# Nanobody replacements against a DUF1934 protein

The target was a DUF1934 domain-containing protein from Alicyclobacillus.

Target sequence: MHTNSGSGNQSMSPDKRTCVLTWVRRTDALQQPETEQISDVVWQQKAGAHYLSYEEPVSDAAGTVRTTLRLEADAITWIRHGVINWTHTFRAGEHHTSHMAMGPQSVSISTTTTSLHVDVGPNGGHATLVYAMQMAGEESDVALELTFEA

Starting nanobody, numbered sequentially: QVQLVESGGGSVQAGGSLRLSCAASGNTSSLFRMGWFRQGPGKEREGVASIYLNFRSTYYTDSVKGRFTISQDNAKNTIYLQMNSLKPEDTAMYFCAGATNPFSVGRGPGNYKYWGRGTQVTVSS

Predicted starting complex, target first:
């Protein structure tokens, strides 16, 4: 008979680190894949998920979007606040519909995720995402690869 | 499907001005952002200016700030690039582009699905 060993009182505070996020995007419109790198991304682990946050300017007149990617073992959630307000979740094999607020309008976006893989280690991570998107009667096929390092 | 047609290119002496137009047709409701790109001799295609059509937020690359202005008409079918104080280094083929993928907020050409054929701008010293 074993006694309870749960008397430890360490709690995991959210660790905040700075990382560099690199993404490679392939679409049916591109002749070559496009690579983009974002520095000063805030990486935070909480409750079994990893959060990558950064700001992107969308207007010289002080309009910004804060983007947060929530990475889970089986999902990627895109969260945007600012001049664009939008949350969208990808899971393999799932169809998902969300609504993006851009100024006075709301735009409906639907995706079907064909594959998704998330692998996060102690010093960084890697994710892949393949999906089809529909918006306003247009379809796009996208392959996205994300890598981040502290 | 969307088609983009540029006009307004030409030759001008340094210090002069040109106004480019890009008319969009087809399923234009699918466009949420449009932009201008340019490609000079021996250079890669680079973003110049872009605009989010629904709320008219604009972006400019540093080399054109204060000199170039992107705008749109009320129907959101046409964008313009007013180019003032032109320099020889502004010489390039200028392309209009349209974006339909809202997950992409980057400024590179891969974030744009539809492209015009381009219009030449030549600035002589």
């Amino acid at each position: 008979m074993h006694t309870n060993s749960g008397s430890g009182n360490q709690s995991m505070s959210p660790d905040k680190r700075t990382c560099v996020l690199t993404w490679v995007r392939r679409t049916d419109a591109l002749q070559q894949p496009e690579t983009e790198q974002i520095s000063d991304v805030v990486w935070q682990q909480k409750a079994g998920a990893h959060y990558l946050s950064y700001e992107e300017p969308v207007s010289d007149a002080a309009g910004t979007v804060r983007t947060t990617l929530r990475l889970e073992a089986d999902a990627i959630t895109w969260i945007r606040h600012g001049v664009i307000n939008w949350t969208h979740t990808f899971r393999a094999g799932e169809h998902h519909t969300s609504h993006m607020a851009m100024g006075p309008q709301s735009v409906s976006i639907s995706t079907t995720t064909t594959s998704l893989h998330v692998d996060v280690g102690p010093n960084g991570g890697h994710a892949t995402l393949v999906y089809a998107m529909q918006m306003a009667g247009e379809e796009s096929d996208v392959a996205l690869e994300l890598t981040f390092e502290a | 499907q969307v088609q983009l047609v540029e006009s307004g290119g030409g030759s001008v002496q340094a210090g002069g001005s040109l106004r480019l137009s890009c008319a969009a047709s087809g399923n234009t409701s699918s466009l949420f952002r449009m932009g201008w790109f340019r490609q000079g001799p021996g250079k890669e295609r680079e973003g110049v200016a872009s605009i989010y059509l629904n709320f008219r937020s604009t972006y400019y690359t540093d080399s054109v700030k204060g000199r170039f202005t992107i705008s749109q008409d009320n129907a959101k079918n046409t964008i313009y690039l007013q180019m003032n104080s032109l320099k020889p280094e502004d010489t390039a083929m200028y392309f209009c582009a349209g974006a339909t993928n809202p997950f992409s907020v980057g400024r590179g050409p891969g974030n744009y699905k539809y492209w015009g054929r381009g219009t030449q701008v030549t600035v002589s010293s």

Nothing was tested at the bench: all structures and effects on binding were computed.

## CDR3 and CDR2

Trial 1 made V105L and G110S in CDR3, which together were predicted to strengthen binding. Leucine kept valine's contacts with target E56 and R80 and also reached I84, plausibly through its extra length. Serine only grazed target E34 and T35, whereas the glycine backbone had hydrogen-bonded to R25 and E34. Neither replacement could be credited separately, and both entered the parent, the best design so far.

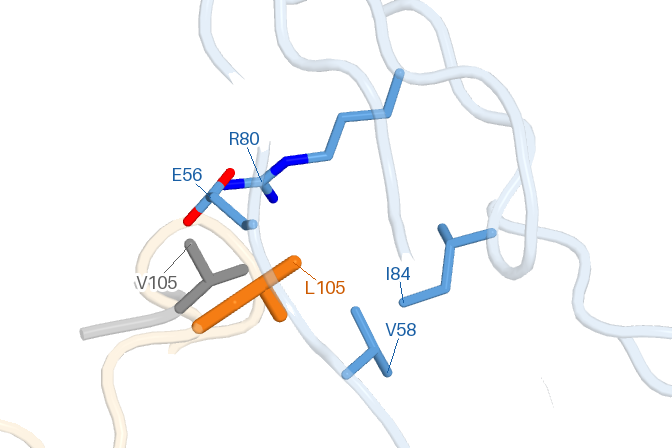
V105L beside target E56, V58, R80 and I84, with the old side chain gray, the new one orange and target residues blue. Dashes in these pictures mark polar contacts in a single prediction; the discussion ignores those that don't recur across predictions.

Trial 2 introduced Y52M and N54A in CDR2, and predicted binding strengthened again. Methionine lay against target I84, where tyrosine had touched V58. Alanine preserved asparagine's contact with target V107, which binder F55 now also reached. Smaller, nonpolar side chains may have fitted this hydrophobic surface more easily. The pair was carried forward.

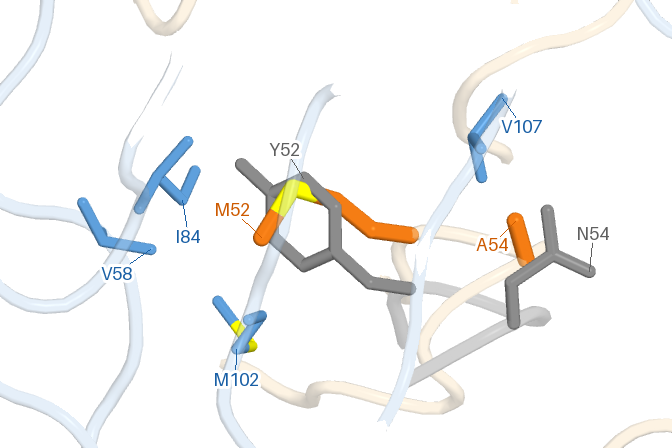
Y52M and N54A with target V58, I84, M102 and V107.

In trial 3, T58K in CDR2 left predicted binding essentially unchanged. Both residues hydrogen-bonded to target D60 from backbone to backbone, an interaction that needs no particular side chain. The parent kept threonine.

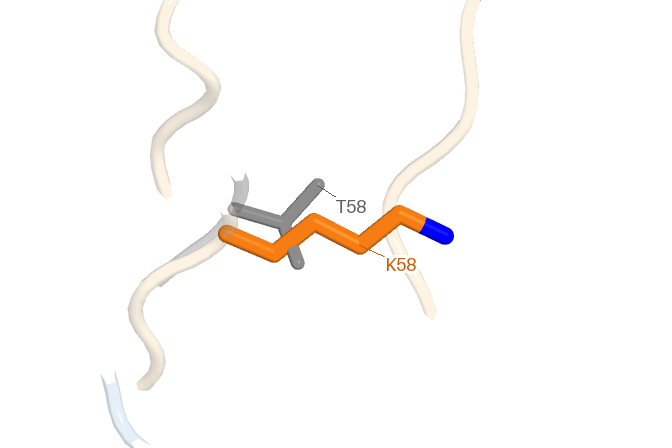
T58K, with no target residue near enough to be drawn.

Trial 4 combined M52Y in CDR2 with R107F in CDR3 and was predicted to weaken binding greatly. In the parent, methionine touched target I84, while arginine rested against P57 and hydrogen-bonded to the V58 backbone. Phenylalanine cannot supply that side-chain bond, but the variant could not be placed reliably on the target, so the cause remained uncertain. It was discarded.

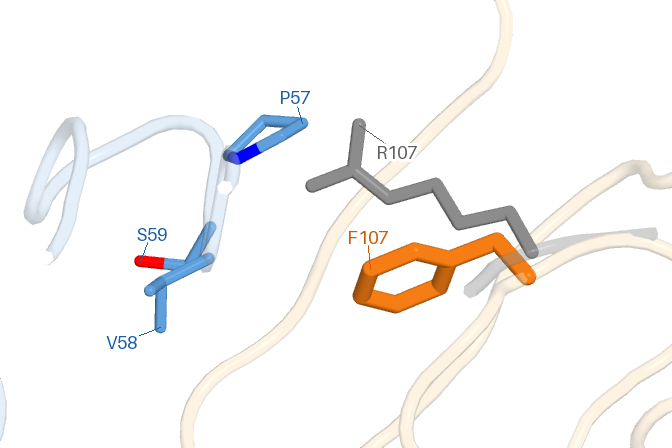
R107F laid onto the parent's pose, near target P57, V58 and S59.

## CDR3 and its neighboring loops

Trial 5 paired F32Y in CDR1 with L105F in CDR3. Predicted binding weakened, and the parent stood. Tyrosine retained the contacts with target M100 and M135, though it brought a hydroxyl to a nonpolar patch. Phenylalanine kept target R80 but exchanged E56 for V58 and I84, and binder Y60 lost its backbone hydrogen bond to D60. Either replacement could have been responsible.

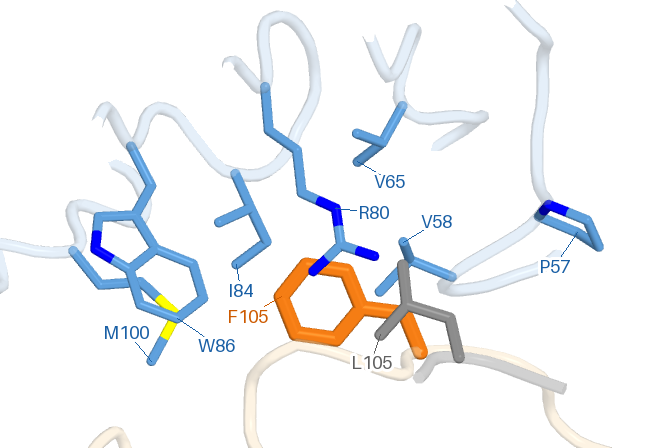
L105F among target P57, V58, V65, R80, I84, W86 and M100.

The CDR3 replacements of trial 6, N101Q and S104P, were also predicted to weaken binding. Position 101 moved from target R25 to M133. Serine had touched target W23 and hydrogen-bonded to E36; proline, which has no hydrogen-bond donor, met W78 instead. The pose shifted, separating binder F103 from W78 and binder L105 from E56 and R80. Proline's rigid ring may have reshaped the loop. Neither replacement was kept.

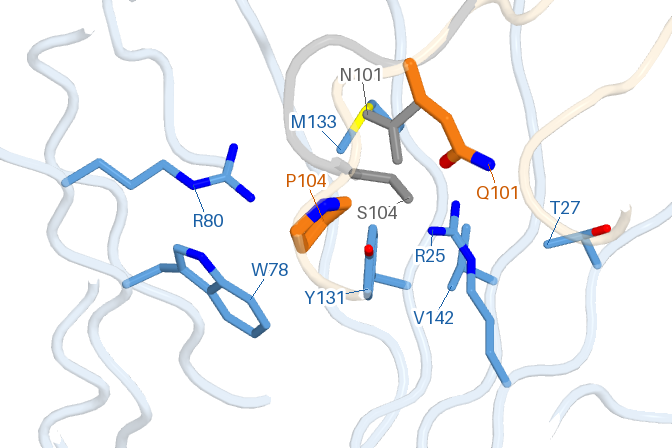
S104P and N101Q, with the parent laid onto the new pose, near target R25, W78, R80 and M133.

Trial 7 made Y59R in CDR2 and L105V in CDR3, and was set aside because predicted binding weakened. Tyrosine had only brushed target D60, whereas arginine touched P57 and S59 and hydrogen-bonded to the P57 backbone. However, binder R107 lost P57, and the shorter valine held target E56 without R80. These losses may have outweighed the new bond.

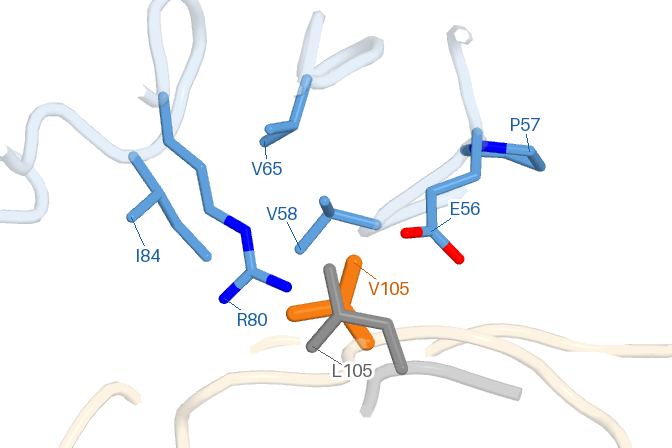
L105V near target E56, P57, V58, V65, R80 and I84.

Trial 8 made the single CDR2 replacement S57A, which was predicted to strengthen binding greatly. Alanine gave up serine's hydrogen bond to target S59 but stayed against M102. Elsewhere, binder M52 moved from I84 to V58, and binder F103 and S110 gained backbone hydrogen bonds to W78 and T35, respectively. A methyl group probably suited the neighboring methionine better than a hydroxyl did, letting the interface settle. This design became the parent.

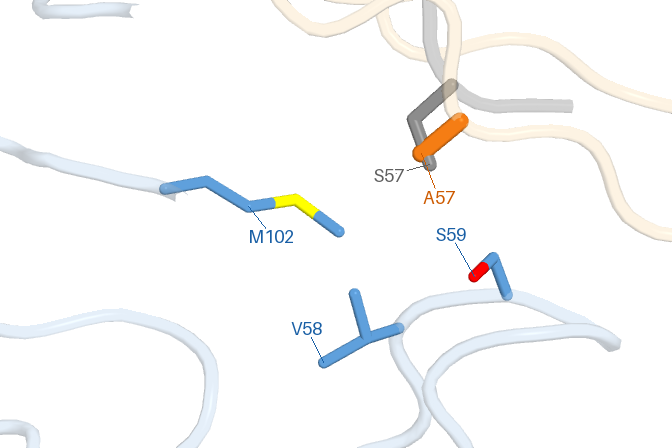
S57A with target V58, S59 and M102.

In trial 9, S110G and K113D in CDR3 were predicted to weaken binding. Glycine lost serine's hydrogen bonds to target T35 and made only glancing contact there. Aspartate formed a salt bridge with target R25, but gave up lysine's hydrogen bond to T27 and contact with E34. The new charge pair apparently did not repay these losses, and the parent was retained.

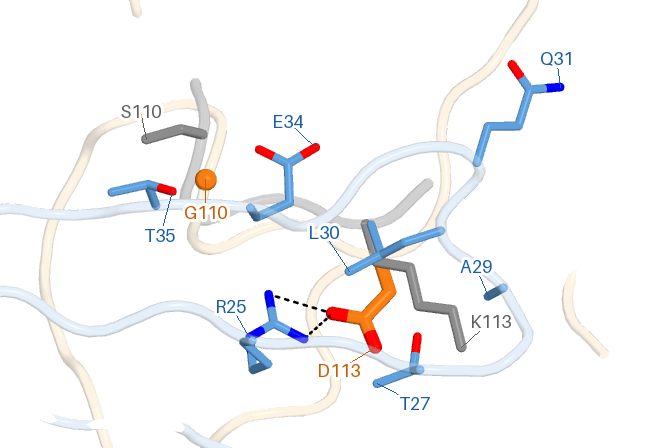
K113D and S110G near target R25, T27, E34 and T35.

## CDR1 and the adjoining contacts

Trial 10 tested F32A in CDR1 alone; predicted binding weakened sharply. Phenylalanine had spanned target M100 and M135, but alanine reached only M135. Binder S29, M52 and T58 also lost their respective contacts with A136, V58 and D60. The ring, well suited to flexible methionine side chains, therefore seemed to brace a wider area. It stayed in the parent.

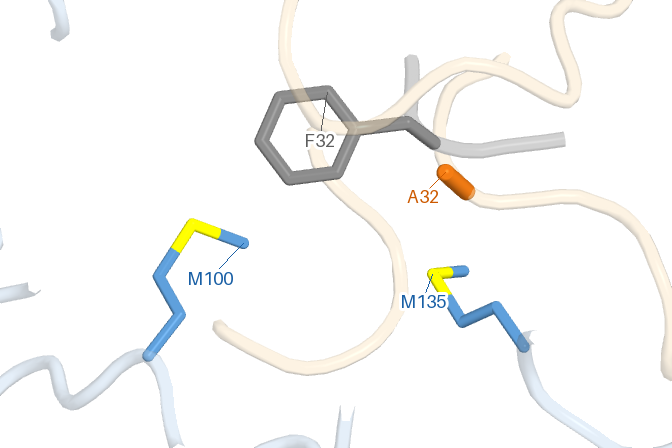
F32A with target M100 and M135.

Trial 11 joined L31Y in CDR1 to N101Q in CDR3, a pair predicted to weaken binding greatly. Leucine had skimmed target M135, and tyrosine found no stable partner. Glutamine kept the contact with target R25 and added a hydrogen bond to Y131, but binder T100 and F103 lost their bonds to R25 and W78, respectively. The larger side chains may have displaced the loops, though their separate effects were unknown. Both were dropped.

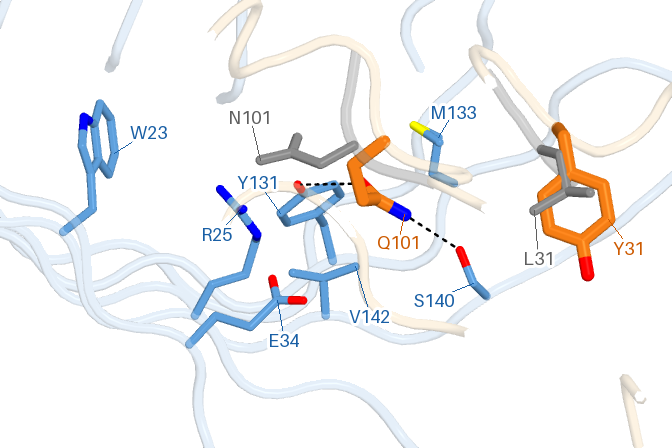
N101Q and L31Y, with nearby target residues including W23, R25, Y131 and M133.

With S110Y in CDR3, trial 12 produced no appreciable change in predicted binding. Tyrosine preserved the backbone hydrogen bond with target T35 and lay against that residue in place of serine's other hydrogen bonds. The backbone pairing thus seemed to matter more than the side chain. Serine was retained.

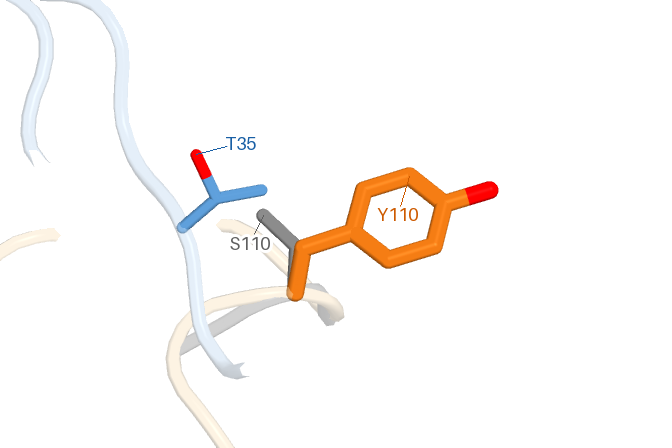
S110Y beside target T35.

Trial 13 made S29I in CDR1 and Y59L in CDR2, and predicted binding stayed about level. Isoleucine touched target A136 as serine had. Leucine spread along target P57, V58, S59 and D60, where tyrosine had scarcely reached D60. The contacts did not explain why this broader coverage brought no gain, and the parent remained.

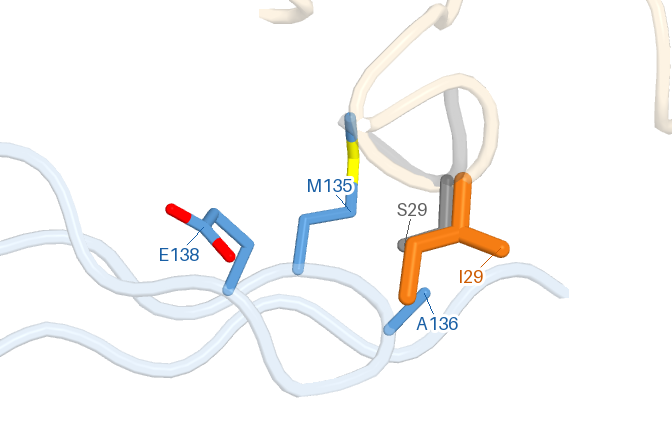
S29I near target M135, A136 and E138.

## Position 105 and CDR2

Trial 14 isolated L105V in CDR3, which was predicted to weaken binding greatly. Leucine had lain against target E56 and R80, with a backbone hydrogen bond to E56. Valine sat instead among target W23, E36, I38 and Y54, while binder T100 and F103 lost their bonds to R25 and W78. A shorter, beta-branched side chain apparently could not hold the loop in the same position. Leucine stayed.

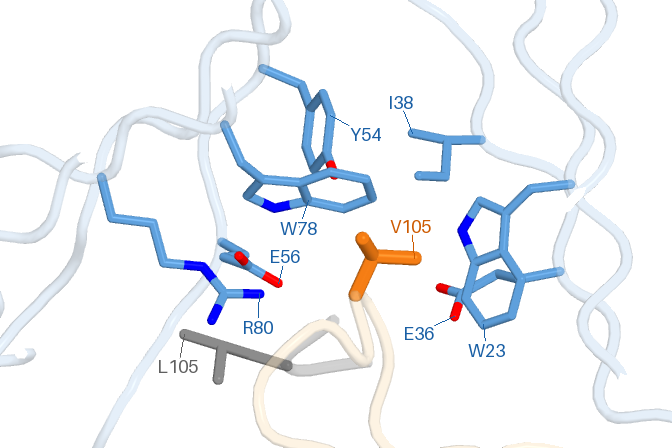
L105V with target W23, E36, I38, Y54, E56, W78 and R80.

For trial 15, F55Y in CDR2 accompanied L105M in CDR3, and predicted binding was much weaker. Phenylalanine had nestled among target M100, A101, M102, Q105 and V107; in a shifted pose, tyrosine touched V83 and G103 instead. Methionine kept target E56 and R80 and added V58 and I84, but lost the backbone bond to E56. Burying a hydroxyl at position 55 may have been costly, although neither replacement was tested alone. The variant was not adopted.

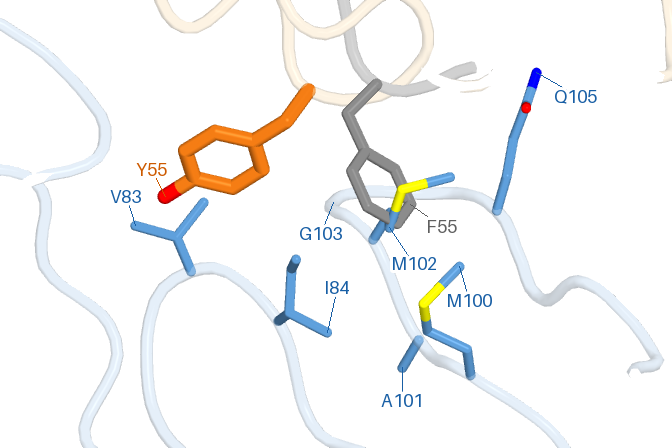
F55Y near target V83, M100, A101, M102, G103 and Q105.

## What the target wants from a binder

The best design came from trial 8 and carried Y52M, N54A, S57A, V105L and G110S. It was predicted to bind much more strongly than the starting nanobody, with a confidently modelled interface.

Final sequence: QVQLVESGGGSVQAGGSLRLSCAASGNTSSLFRMGWFRQGPGKEREGVASIMLAFRATYYTDSVKGRFTISQDNAKNTIYLQMNSLKPEDTAMYFCAGATNPFSLGRGPSNYKYWGRGTQVTVSS

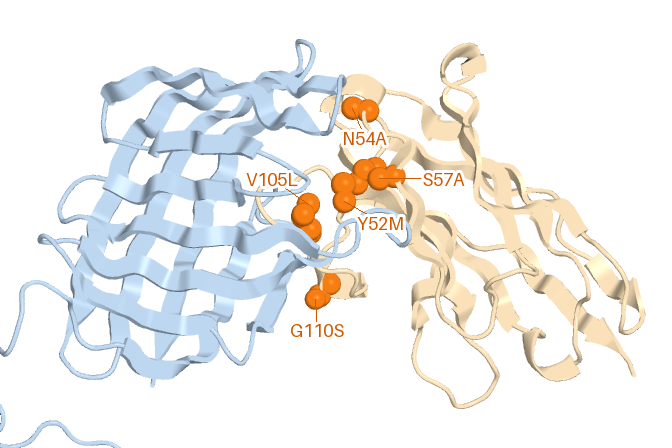
The final complex, with the target pale blue, the binder pale orange and side chains that differ from the start as orange spheres.

The predictions favored nonpolar binder side chains against the target's methionines: F32 on M100 and M135, F55 around M100 to V107, and a small A57 on M102. In CDR3, they favored leucine at 105 against target E56 and R80. Binder P102 and F103, never varied, formed backbone bonds to target R80, with the F103 ring among W78, W86, H88 and F90. The backbones of binder positions 58 and 110 paired with target D60 and T35, and tolerated lysine and tyrosine, respectively.

The clearest replacements to avoid were F32A and L105V. With less certainty, because they came in pairs, the predictions also disfavored N101Q, S104P, R107F, K113D and tyrosine at 31, 32 or 55. An added hydrogen bond or salt bridge did not improve predicted binding when established CDR3 contacts were lost with it.